Biochemist: This site on a bacterial cupin domain protein is largely loops, with greasy side chains scattered among polar groups. How does a helical minibinder cover the former without stranding the latter away from water?

The target is: MAKKKTNLKSKTKTRRLKPPSRAGRAVWKRTASPAALQYIPWSSVPLEELNPLLQRQMVWGQEIMLARVLLKKGCIVPEHSHHNEQLTYIVEGALKFWIDGREIVVRAGETLCIPSNMPHKAEALADTVDLDVFCPPRSDWINKTDQYLREKK

The starting binder is: QQTNGEKMIISAHYEFRQLVNQNLDNPKKLEKEALELLKEYEEEAKEDPEDYKVFLEMKKNFKKQLKERVAFLKKQLQ

Structure prediction before any mutation:
Amino acid sequence: MAKKKTNLKSKTKTRRLKPPSRAGRAVWKRTASPAALQYIPWSSVPLEELNPLLQRQMVWGQEIMLARVLLKKGCIVPEHSHHNEQLTYIVEGALKFWIDGREIVVRAGETLCIPSNMPHKAEALADTVDLDVFCPPRSDWINKTDQYLREKK
Amino acid sequence: QQTNGEKMIISAHYEFRQLVNQNLDNPKKLEKEALELLKEYEEEAKEDPEDYKVFLEMKKNFKKQLKERVAFLKKQLQ
């Protein structure tokens, strides 16, 4: 016999797998499978070439994405914005940003915190290894709908 | 700011990565389970027309990535 479940617990009769029935709820009903520890070396992650000067790979959990972006000298990331908050850390090389009316060069070992929805453009001043953290994950990158970086042909 | 469509894309591909890791030696089983996963997302997305729009776009890209991953695994097993 299944135990009677309170609103917050127990099995079978009141499993938490079903979405709430409240009308007007905007929250996505399905969540990913329960979180599990994952070891994800970069060597196991596909490296996507977006154009001859730009390659990218990424890993994400449910709330945070870490992307490894490889830019050859002279690569331009066109001006764009996104609702994701971004922290950029330069492992090697340097990126020049045009952002908030300023020109800022972020070099190896340095960081830049880009607020949600702030427009920015960047240029690689040298061959650059860039780590970007996004919260939430970039769904346009995951679903490959990010047209501003892609070769049109 | 994060839409239901964005959450759907994030979670579906998160679960897909888990299925890949669980089926490295069985690409046929991977394909079956991934298509079952898509059906589960479709059923939920149908409840809202805007979510269903996003689902249909995601489904195309998901199937492309699934095909590529299955082909890669089959080559690795030769």

Structural biologist: Its first helix lies across the target's W60 and I142, with the other helices touching on either side. Every structure and verdict here comes from computation, with no laboratory measurement behind it. Each round is compared with the parent sequence, the best design so far.

Biochemist: Round 1 mutates the binder from I to N at position 9 and N to T at position 61. What do the originals touch?

Structural biologist: I9 rests against the target's S139, I142 and N143, and N61 also meets N143. The variant ranks far lower, with no reliable placement on the target. Making the greasy I9 polar may be costly, but either mutation could be responsible.

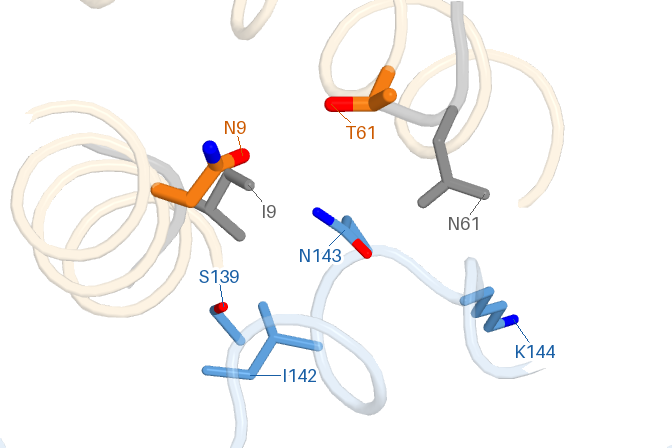
I to N at position 9 and N to T at position 61 near the target's S139, I142 and N143, with old side chains gray, new ones orange and target residues blue. Throughout, dashed lines are the polar contacts of just the one model drawn; only those that persist from model to model count as bonds in the text.

Biochemist: Round 2 has I to H at position 9, Y to H at position 14 and E to Q at position 47.

Structural biologist: Besides I9, this replaces Y14, which touches the target's A32 and G61 and hydrogen bonds to its Q38. E47 has no lasting contact. The design scores far below the parent sequence, again without a trustworthy pose. Both polar replacements of I9 accompany large losses, though neither comes alone.

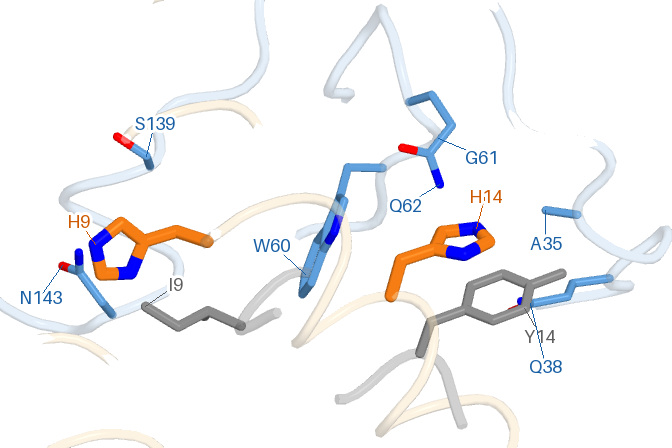
Y to H at position 14 and I to H at position 9, with the target's Q38, W60, S139 and N143.

Biochemist: What about round 3, with N to L at position 4, R to K at position 17 and E to F at position 44?

Structural biologist: N4 has no settled partner, and E44 grazes the target's W28 to R30. R17 lies against the target's I40 and hydrogen bonds to Q38 and the W60 backbone. This one is predicted to bind worse. L4 skims the target's W28 and F44 meets R30. K17 keeps the backbone bond but loses Q38 and I40, a possible cost.

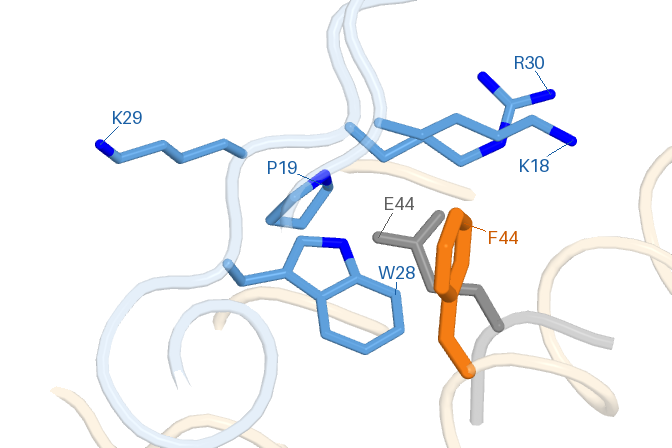
E to F at position 44, with the target's W28, K29 and R30.

Biochemist: Round 4 brings N to D at position 4 and H to G at position 13.

Structural biologist: N4 is largely free, while H13 sits against the target's W60 and I142. The ranking is about level. G13 scarcely reaches W60, and D4 brushes the target's W28 and K29. The histidine ring seems dispensable, although a new salt bridge from the binder's D51 to K29 might compensate.

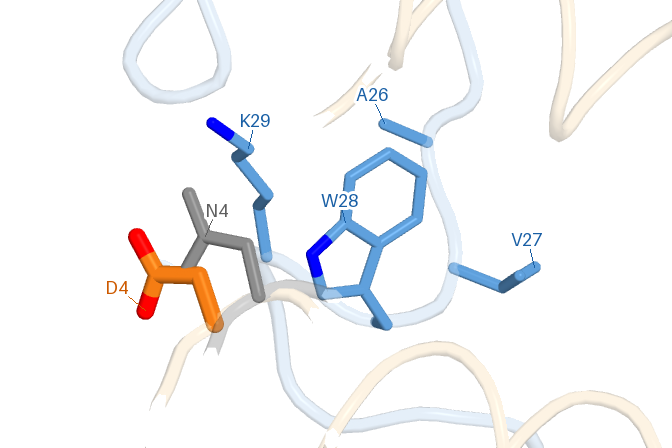
N to D at position 4, beside the target's W28 and K29.

Biochemist: Round 5 pairs N to D at position 4 with E to D at position 6.

Structural biologist: E6 hydrogen bonds to the target's H83 and leans on S139. The pair scores much like the parent sequence. D6 bonds to S139 instead, so a shorter acid apparently finds an adequate partner, while D4 makes only glancing contact.

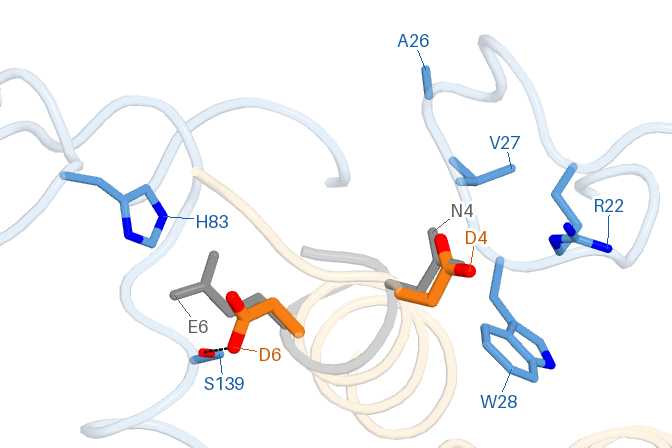
E to D at position 6 and N to D at position 4, with the target's R22, W28, H83 and S139.

Biochemist: In round 6 it is R to M at position 17, A to Q at position 45 and D to E at position 51.

Structural biologist: Only R17 has steady contacts, with the target's Q38, I40 and W60. Predicted binding is essentially unchanged. M17 gives up the hydrogen bonds but nestles against I40 and W60, and the other two stay clear. Nonpolar contact may repay the lost bonds, and a positive charge looks unnecessary here.

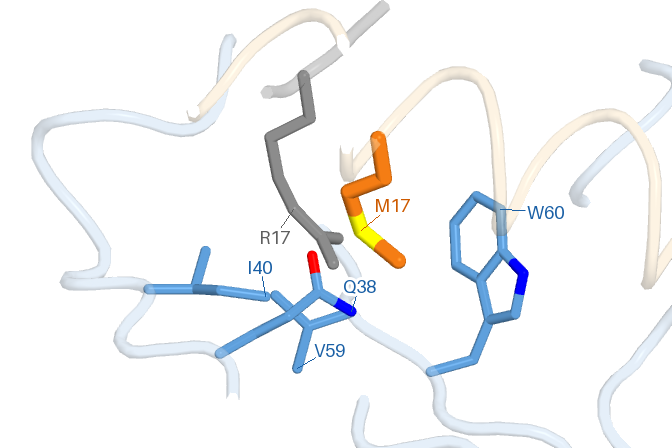
R to M at position 17, with the target's Q38, I40 and W60.

Biochemist: Round 7 uses N to Y at position 21 and N to Y at position 61.

Structural biologist: N21 just reaches the target's Q38, and N61 rests on N143. The design ranks about the same. Y21 skims the target's Q38, I40 and S44, while Y61 covers N143 and K144. Both rings seem to fit without adding much.

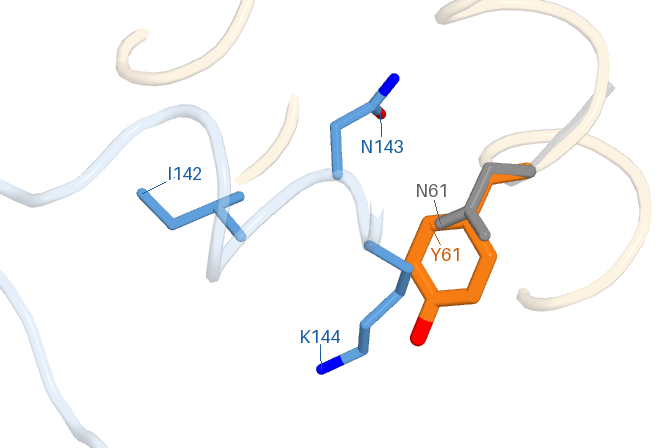
N to Y at position 61, with the target's I142, N143 and K144.

Biochemist: And round 8, N to L at position 4 with K to L at position 7?

Structural biologist: Neither original has a lasting target contact. The variant ranks lower. The binder shifts, with L4 grazing the target's R22 and W28, and L7 grazing V27. Perhaps the leucines add greasy surface that finds too little cover.

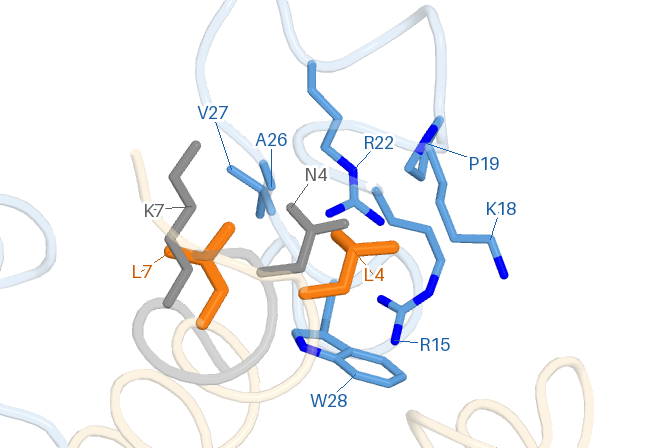
N to L at position 4 and K to L at position 7, with the target's R22, V27 and W28.

Biochemist: Round 9 combines N to W at position 4, E to A at position 44 and M to K at position 58.

Structural biologist: N4 is unengaged, E44 brushes the target's W28 to R30, and the binder's M58 touches the target's N143. It is predicted to bind far worse. No dependable pose emerges, so contacts cannot say whether the bulky tryptophan, the lost acid or the new lysine matters most.

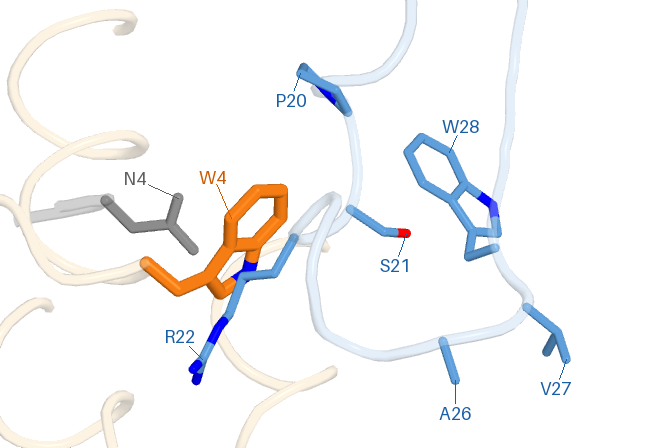
N to W at position 4, near the target's R22, V27 and W28.

Biochemist: Round 10 has R to Q at position 17, N to Q at position 21 and F to H at position 72.

Structural biologist: R17 engages the target's Q38, I40 and W60, N21 hardly reaches Q38, and F72 has no steady partner. This design ranks higher and becomes the parent sequence, carrying all three mutations. Q17 preserves the arginine's contacts without its charge. Q21, one methylene longer than asparagine, lies on I40 and hydrogen bonds to the target's S44, while H72 brushes P46. That extra reach is a plausible reason, though no mutation is isolated.

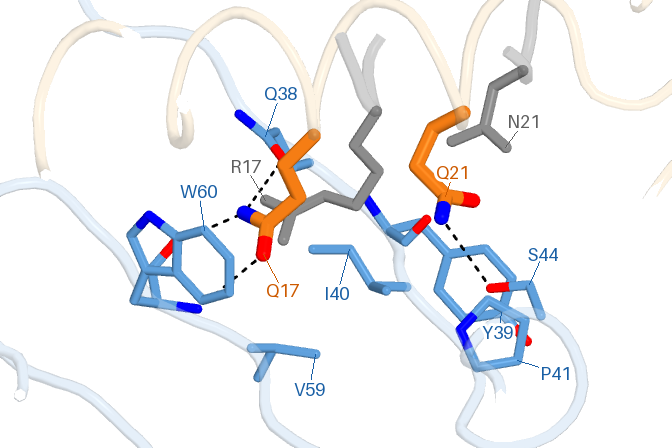
R to Q at position 17 and N to Q at position 21, with the target's Q38, I40, S44 and W60.

Biochemist: Round 11 makes H to G at position 13, Q to N at position 65 and Q to L at position 76.

Structural biologist: H13 lies on the target's W60 and I142, Q65 bonds to the I142 backbone and touches K144, and Q76 is free. It scores level with the new parent sequence. N65 keeps those contacts and adds a bond to K144, G13 barely reaches its partners, and L76 stays away. Again the histidine looks optional.

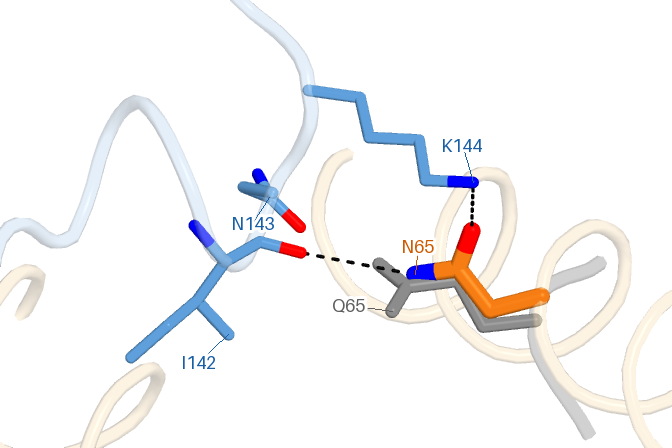
Q to N at position 65, with the target's I142, N143 and K144.

Biochemist: Round 12 is E to R at position 6 and Q to I at position 21.

Structural biologist: E6 hydrogen bonds to the target's H83, and Q21 to its S44. The result scores far below the parent sequence. R6 still touches the target's H83 and S139, and I21 still touches I40, but both bonds vanish. Contact alone seems insufficient, and the charge reversal may add to the cost.

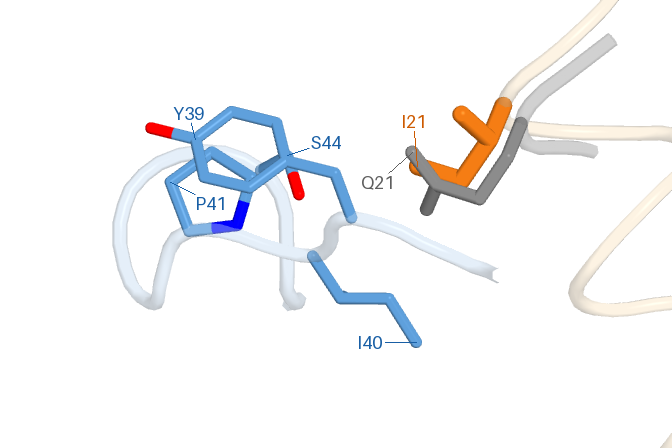
Q to I at position 21, with the target's I40 and S44.

Biochemist: For round 13, take N to D at position 4, Q to N at position 21 and E to A at position 44.

Structural biologist: In this parent sequence N4 grazes the target's R22 and W28, Q21 engages I40 and S44, and E44 rests on W28. Predicted binding is worse. The pose moves, with D4 brushing the target's K29 and A44 still on W28. N21 loses the S44 bond, which suggests that asparagine is too short.

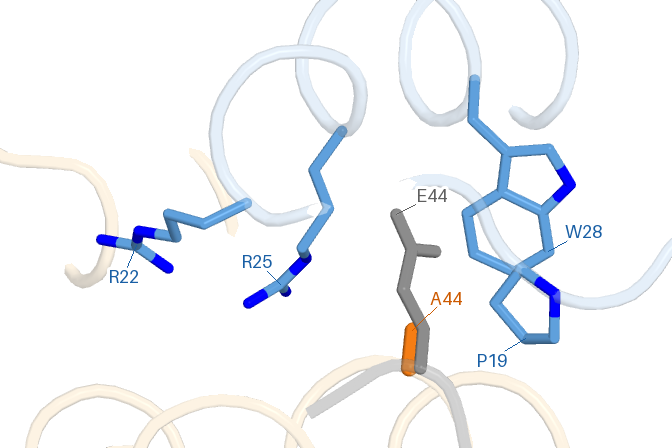
E to A at position 44, with the target's R22, R25 and W28.

Biochemist: Round 14 has A to K at position 45 and R to L at position 69.

Structural biologist: A45 skims the target's W28, while R69 bonds to the backbone of its S44 and lies on P46. The ranking hardly moves. K45 has no steady contact and L69 only grazes P46, so the arginine's bond appears expendable.

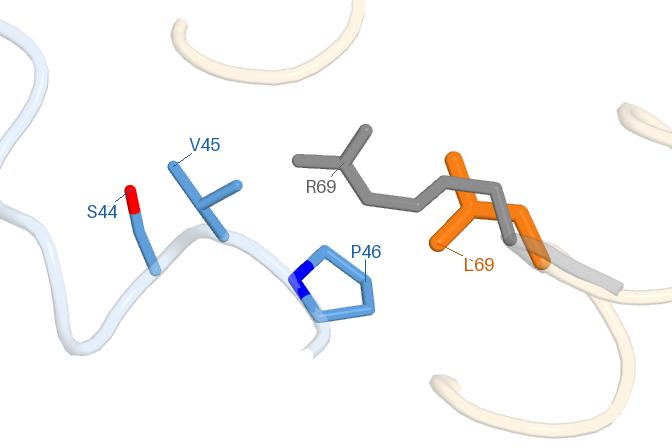
R to L at position 69, with the target's S44, V45 and P46.

Biochemist: What happens in round 15, with E to N at position 15, E to G at position 44 and Q to W at position 65?

Structural biologist: E15 now lacks a steady partner, E44 touches the target's W28, and Q65 meets I142 and K144. It ranks alongside the parent sequence. In a shifted pose, N15 brushes the target's V27 and T31, G44 loses contact, and W65 keeps only K144. Fresh contacts along the first helix may offset the losses.

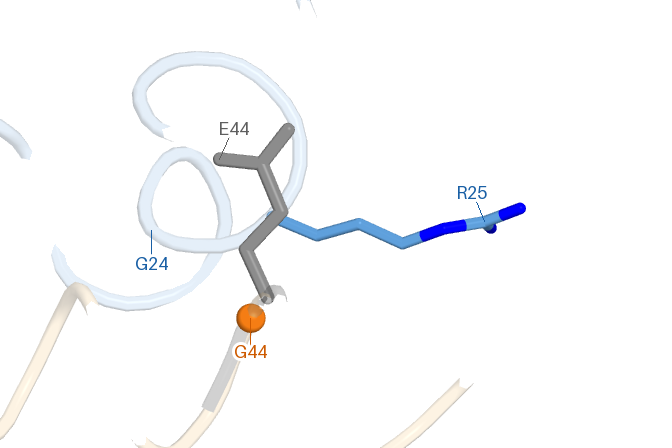
E to G at position 44 near the target's G24 and R25, with the old binder overlaid on the new pose.

Biochemist: Round 16 makes Q to T at position 18 and H to V at position 72.

Structural biologist: Q18 leans on the target's Q38, and H72 lightly touches P46. This variant ranks far lower. T18 gains a hydrogen bond to Q38, but V72 loses contact, the binder's Q17 and Q21 both leave the target's I40, and the bond to S44 disappears. Beta-branched residues suit helices poorly, so either might unsettle that patch.

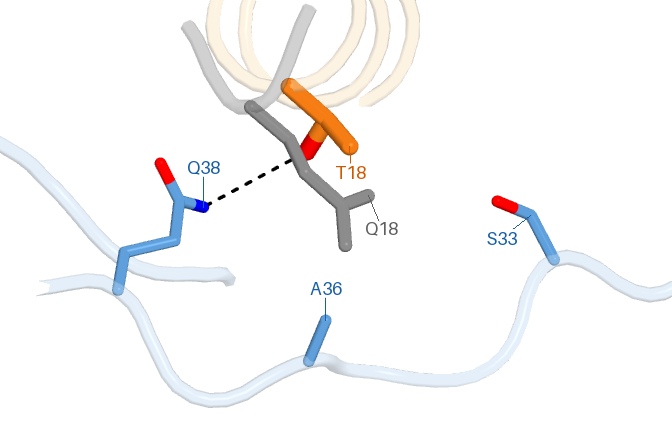
Q to T at position 18, with the target's S33, A36 and Q38.

Biochemist: Round 17 is Y to W at position 41 and E to D at position 44.

Structural biologist: Both originals rest against the target's W28. The pair is predicted to bind better, and both mutations enter the parent sequence. W41 and D44 stay on W28, and the binder's L24 now meets the target's S44. A broader ring may cover W28 more fully, but the contacts change little and cannot apportion the gain.

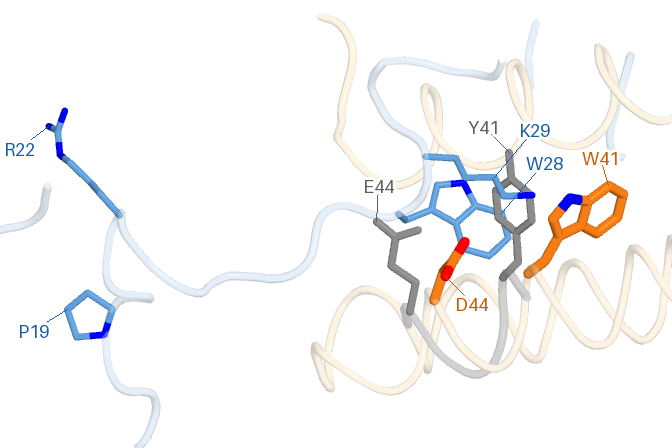
E to D at position 44 and Y to W at position 41, with the target's R22, W28 and K29.

Biochemist: Round 18 brings E to K at position 6 and N to D at position 61.

Structural biologist: E6 bonds to the target's H83, and N61 to both the backbone and side chain of N143. The design scores below the parent sequence. K6 and D61 keep touching their partners but lose the hydrogen bonds. Aspartate lacks asparagine's donor group, and a base at position 6 again accompanies a drop, so either could contribute.

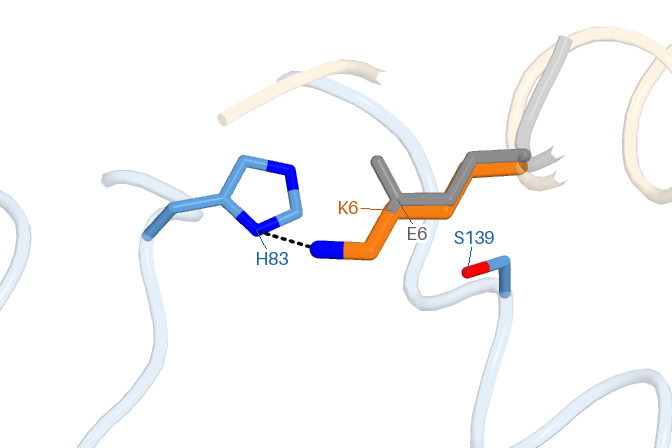
E to K at position 6 near the target's H83 and S139, with the old binder overlaid on the new pose.

Biochemist: Which design comes out best overall?

Structural biologist: The one from round 17, which adds W41 and D44 to the earlier Q17, Q21 and H72. It ranks far higher than the start, with a confidently predicted interface.

Its sequence is: QQTNGEKMIISAHYEFQQLVQQNLDNPKKLEKEALELLKEWEEDAKEDPEDYKVFLEMKKNFKKQLKERVAHLKKQLQ

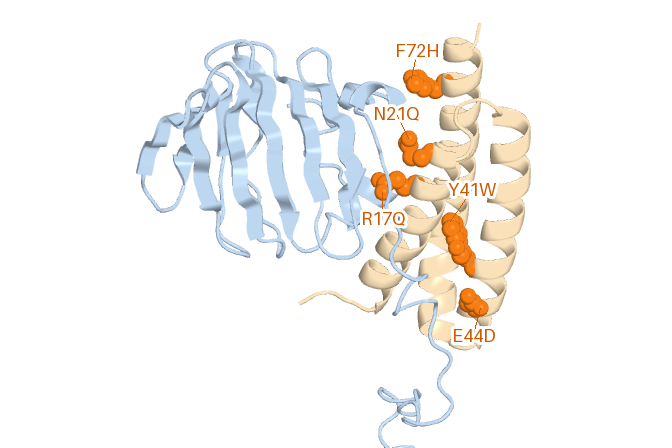
The final complex, with the target pale blue, the binder pale orange and side chains that differ from the start as orange spheres.

Biochemist: So what does this target want from a binder?

Structural biologist: The predictions favor a first helix that mixes nonpolar contact with well-placed hydrogen bonds. Binder I9 and I10 cover the region around the target's S139, and Y14 lies by its W60. An acid at binder position 6 reaches the target's H83 or S139, while glutamines at 17 and 21 flank its I40 and bond to Q38, the W60 backbone and S44. On either side, the best design sets an aromatic W41 against the target's W28 and the amide of N61 against its N143. Binder positions 13, 65 and 69 look tolerant.

Since the mutations all come in groups, the warnings are inferences. The predictions disfavor a polar residue at binder position 9, a base at 6, large greasy residues at 4, shortening Q21 or making it aliphatic, and beta-branched residues at 18 and 72 together.